Designing a nanobody against a bacterial plasmid stabilization system protein

The target, a bacterial plasmid stabilization system protein: MRLDRTPHFLRAYNKAPKQIQAAFDKQVALLLENLHHPSLRAKKYGVAGDVWQARINDDWRFYFKIAGDVYRMEEIKKHPKK

The starting nanobody, numbered sequentially rather than by an antibody scheme: QLQLVESGGGLVQPGGSLRLSCEASGFPVSTSITYWYRQAPGKQRELVAFINSNGQTYYADSVKGRFTISRDNAKNTVYLQMNSLRPEDTAIYYCVTLVFFGYTARRYWGKGTPVTVSS

Every structure and outcome here was computed, and none was measured in an experiment.

Trial 1 made the binder mutations I33R, N52K and Y58K. I33 had rested against target D25, N52 had hydrogen bonded to it, and Y58 had lain against target K26. Predicted affinity decreased sharply, and no reliable complex was modelled. Three long, positive side chains may have fitted poorly beside K26, despite the acidic D25.

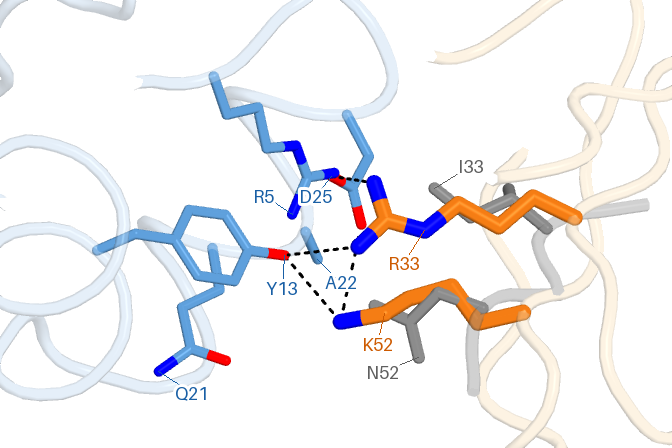
N52K and I33R, with old side chains in gray, new ones in orange, and target residues including Q21 and D25 in blue. The close-ups each come from a single predicted structure, whose polar contacts are dashed; the discussion ignores those that don't recur across predictions.

Trial 2 introduced F50L, Y103Q and R106Q into the starting design. F50 had covered target A22, D25 and K26. Y103 had paired backbones with target R5 and touched P7 and L10, while R106 had sat near target R2. Predicted binding improved, making this the parent sequence, the base for further mutations. L50 still touched D25 and K26, Q103 added a hydrogen bond to the R5 backbone, and Q106 settled against R2. Relief of repulsion between the two arginines plausibly contributed.

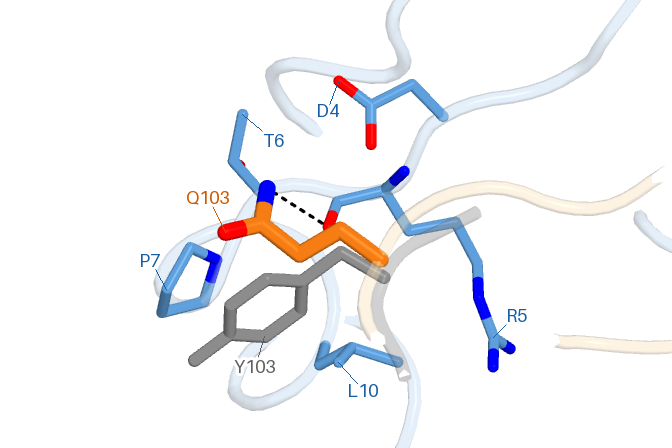
Y103Q beside target R5, P7 and L10.

Trial 3 combined L50F, G55S and Q103R. L50 had touched target D25 and K26, G55 had no steady partner, and Q103 had bonded to the target R5 backbone. Predicted binding was essentially unchanged, so the parent stayed. F50 regained target A22, and S55 remained free. R103 formed a salt bridge with target D4 but approached target R72, so attraction and repulsion may have offset each other.

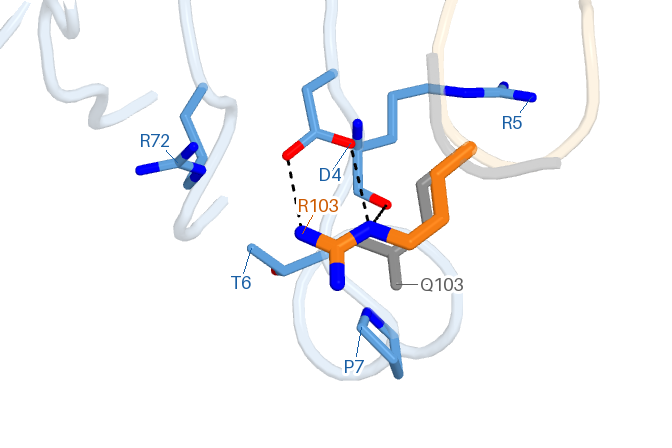
Q103R with target D4, R5 and R72.

Trial 4 tested N52Q, L98G and F100W. N52 had bonded to target D25, L98 had grazed target L3, V28 and L32, and F100 had leaned on target L3 and R5. The set was predicted to be strongly deleterious. Without a dependable bound structure, the cause remained unclear.

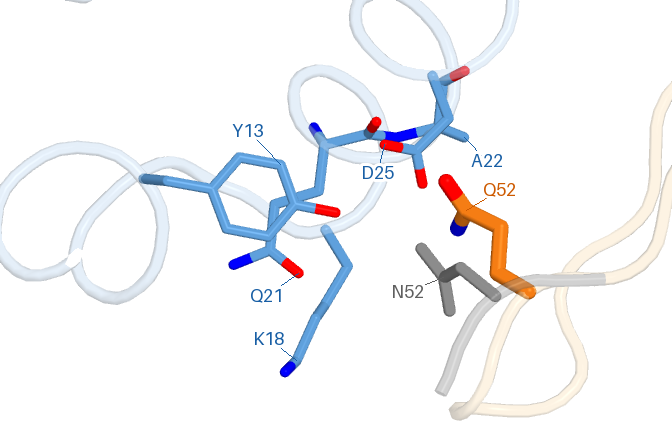
N52Q near target Q21, A22 and D25.

Trial 5 made L50S, Y58W and L98Y. L50 and Y58 had shared target K26, L50 also reaching D25, while L98 had brushed the hydrophobic patch around target L32. Predicted affinity decreased greatly. W58 kept K26 and Y98 met L32, but S50 lost steady contact, and binder Q103 and R107 each lost a hydrogen bond. Serine was perhaps too small and polar to replace leucine.

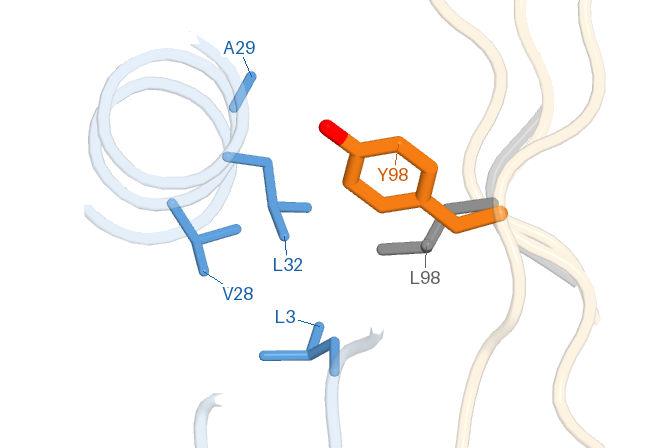
L98Y among target L3, V28, A29 and L32.

Trial 6 carried only N52Y, replacing a hydrogen bond partner of target D25. Predicted binding was severely reduced, and the nanobody could not be placed with confidence. This isolated mutation suggests that the site needs a compact hydrogen bond donor and has little room for a ring.

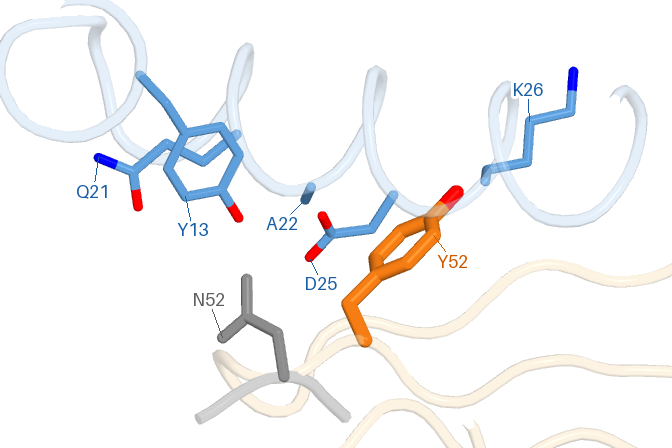
N52Y beside target A22, D25 and K26.

Trial 7 brought L50I, Y58A and F100T. L50 had contacted target D25 and K26, Y58 target K26, and F100 target L3 and R5. A large decrease in predicted affinity followed. I50 and A58 kept their partners and T100 hydrogen bonded to R5, but its position no longer reached L3, and binder Y35 and Q103 each lost a bond to the target backbone. Removing two aromatic rings probably left less surface buried.

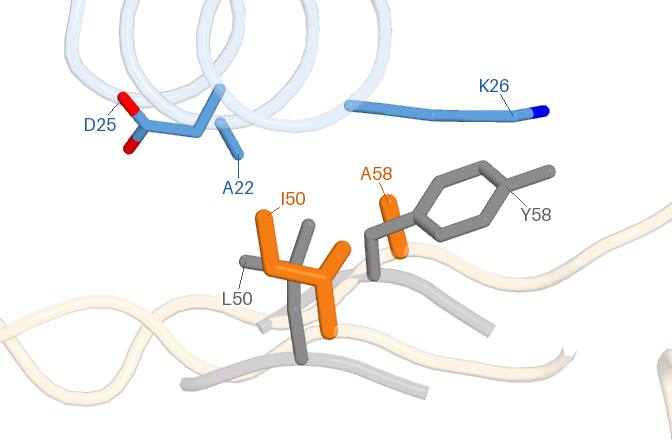
L50I and Y58A with target A22, D25 and K26.

Trial 8 joined L50F, Q56N and Q103R. Q56 had touched target K18 and bonded to target Q21, with L50 on target D25 and K26 and Q103 on target R5. Predicted binding was reduced. F50 and R103 repeated their contacts from trial 3, while N56 bonded to the K18 backbone and gave up Q21. The shorter amide may have been unable to span both residues.

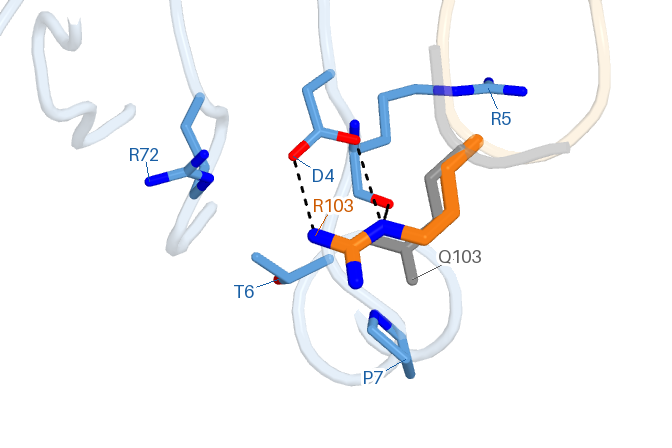
Q103R near target D4, R5 and R72.

Trial 9 made Y35M, L98Y and F100I. Y35 had bonded to the target D25 backbone and rested on target A29, L98 had skimmed target L32, and F100 had covered target L3 and R5. Together they were predicted to be highly deleterious. Y98 pressed against A29 and L32, but M35 scarcely reached A29 and I100 lost L3. Methionine lacks tyrosine's hydroxyl, and the missing hydrogen bond may have contributed.

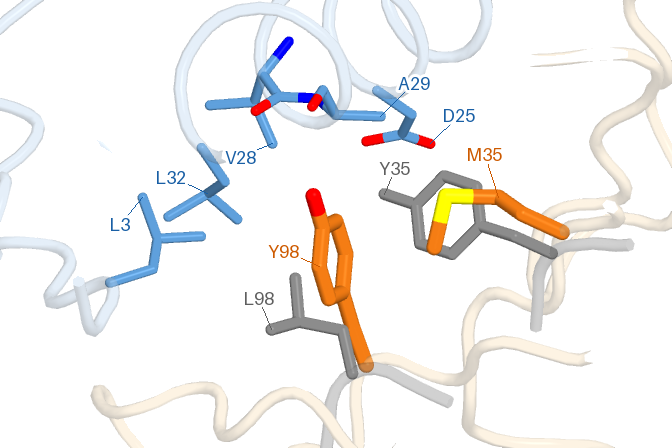
L98Y and Y35M with target D25, A29 and L32.

Trial 10 tested L50F alone, at the leucine lying on target D25 and K26. Predicted affinity decreased. F50 added target A22 and binder Q56 gained contacts, but binder Y35 lost its bond to the D25 backbone and Q106 left target R2. The larger ring may have shifted how the binder sat, and the result suggests that F50L had helped in trial 2.

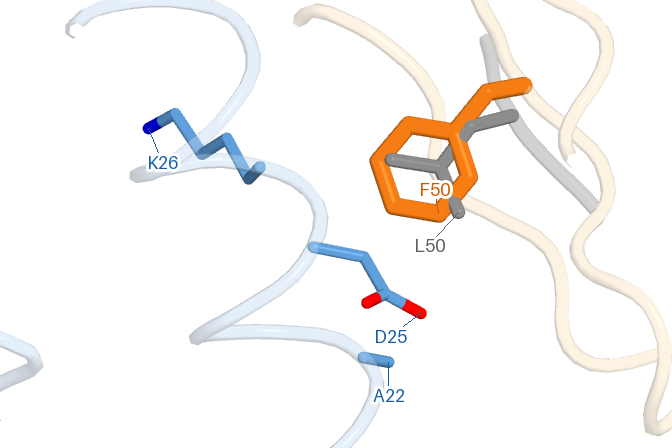
L50F against target A22, D25 and K26.

Trial 11 combined L50H, Y58P and F100L. The first two positions had flanked target K26, and F100 had touched target L3 and R5. Predicted binding was much reduced. H50 added a bond to the target A22 backbone, but P58 met A22 instead of K26, and L100 kept only R5. As in trial 7, the broad aromatic faces at 58 and 100 seemed hard to replace.

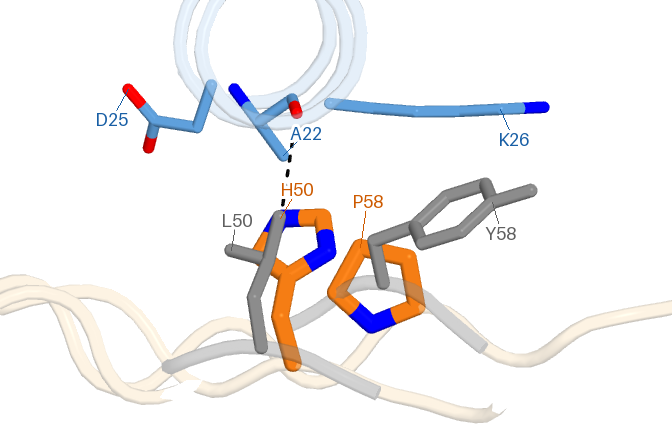
L50H and Y58P beside target A22, D25 and K26.

Trial 12 introduced Y35L, L50Y and R107Y. Y35 and L50 had both engaged target D25, while R107 had touched target L32, bonded to its backbone and formed a salt bridge with target E33. Predicted affinity decreased steeply, with no trustworthy complex to inspect. Losing the Y35 hydroxyl and crowding position 50 were possible causes.

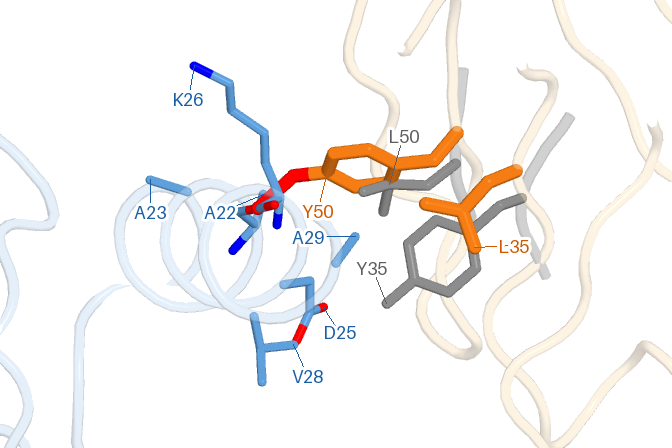
L50Y and Y35L near target D25, K26 and A29.

Trial 13 made the single mutation A105G, where the binder backbone had hydrogen bonded to that of target L3. It was predicted to be beneficial and entered the parent sequence. G105 kept the pairing, while binder Q103 lost its extra bond to target R5. The contacts did not explain the gain, though glycine's flexibility may have eased the loop's fit.

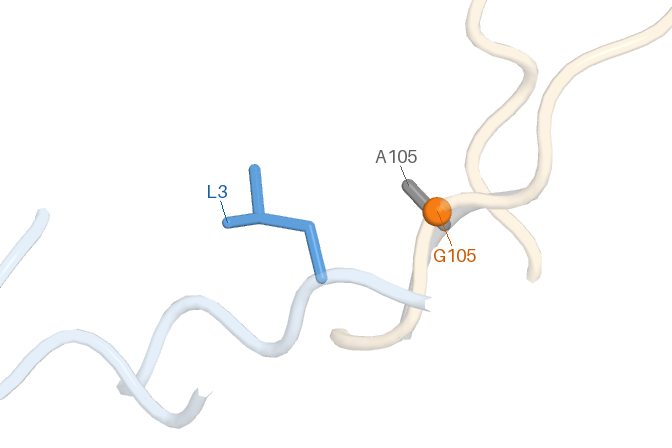
A105G opposite target L3.

Trial 14 tested L50F, Q103Y and T104S. L50 had rested on target D25 and K26, Q103 had paired backbones with target R5, and T104 had touched target R2. Predicted binding was reduced. Y103 reached target P7, and S104 exchanged R2 for a hydrogen bond to target D4. Binder Y35 lost its bond to D25 as in trial 10, making F50 a plausible cause.

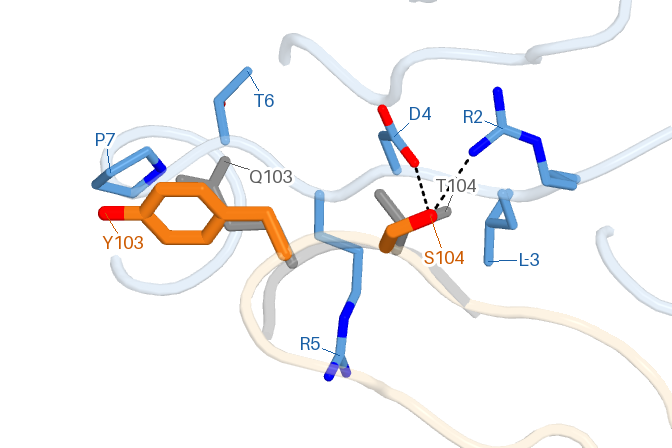
Q103Y and T104S along target R2 through P7.

Trial 15 made Y58F, L98T and R107G. Y58 had lain on target K26, L98 and R107 had both contacted target L32, and R107 had also paired with target E33. The predicted effect was strongly deleterious. F58 retained K26, but neither T98 nor G107 held a steady contact. Uncovering the hydrophobic L32 was a likely cost.

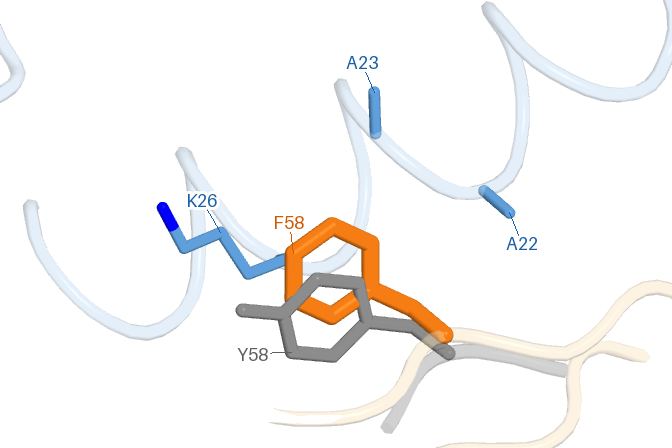
Y58F with target A22, A23 and K26.

Trial 16 combined N54L, T104I and R107L. N54 had bonded to target Q21, T104 had touched target R2, and R107 had engaged target L32 and E33. Predicted affinity increased, and all three joined the parent sequence. L54 only grazed Q21, I104 spanned target R2 and D4, and L107 stayed on L32 without arginine's polar bonds. Binder Y35, Y37 and Q103 gained contacts with target D25, E33 and D4, respectively. Closer packing may have outweighed the lost salt bridge and hydrogen bonds.

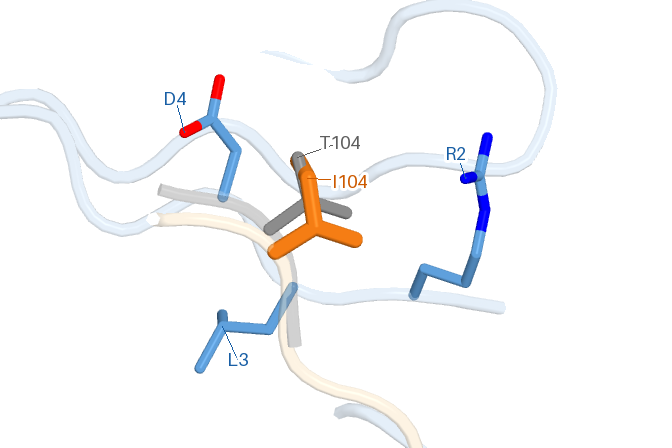
T104I beside target R2, L3 and D4.

Trial 17 introduced I33N, Q56K and G105W. I33 had touched target D25, Q56 had engaged target K18 and Q21, and G105 had paired with the target L3 backbone. Predicted binding was greatly reduced, and no convincing complex emerged. Tryptophan may have obstructed the backbone pairing, or the new lysine may have been repelled by K18.

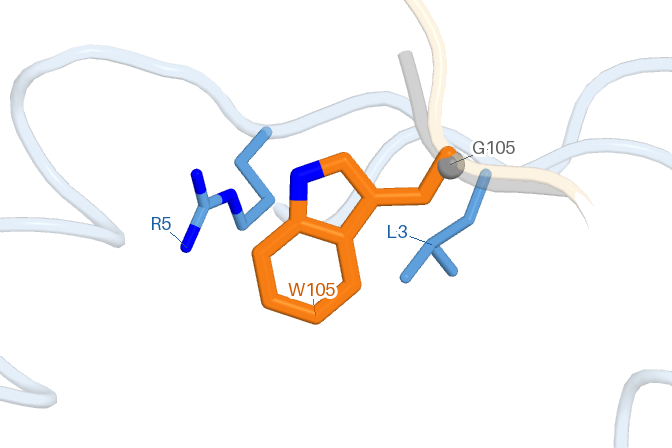
G105W near target L3 and R5.

The best design came from trial 16. It carried F50L, N54L, Y103Q, T104I, A105G, R106Q and R107L, and its confidently modelled interface had much better predicted binding than the start.

Its sequence: QLQLVESGGGLVQPGGSLRLSCEASGFPVSTSITYWYRQAPGKQRELVALINSLGQTYYADSVKGRFTISRDNAKNTVYLQMNSLRPEDTAIYYCVTLVFFGQIGQLYWGKGTPVTVSS

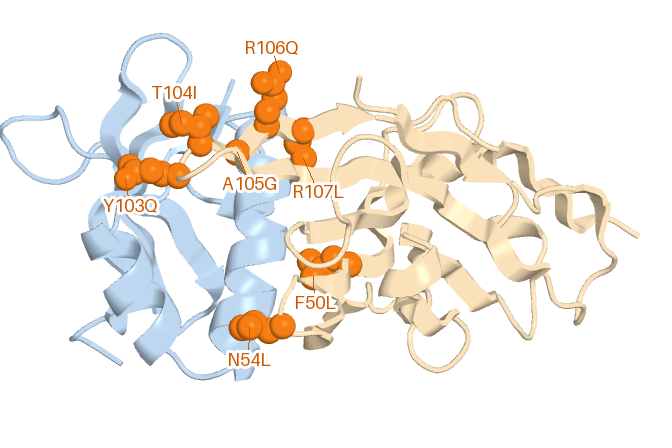
The final complex, with the target in pale blue, the binder in pale orange and the mutated side chains as orange spheres.

Around target D25 and K26, the predictions favored a small hydrogen bond donor at binder position 52 and leucine over phenylalanine at 50, both supported by single mutations. They also favored keeping the nonpolar I33, the hydrogen bonding Y35 and Q56, and the aromatic Y58, though these were only changed in groups. Target L32 was best covered by leucines at 98 and 107, with binder Y37, R45 and W109 meeting target E33.

Along target R2 to R5, the predictions favored backbone pairing through Q103 and a glycine at 105, flanked by the aromatic F100 and the uncharged I104 and Q106. They disfavored a ring at 52, and combinations that placed positive charges near target K18 or K26, removed the ring at 58 or 100, or left target L32 bare.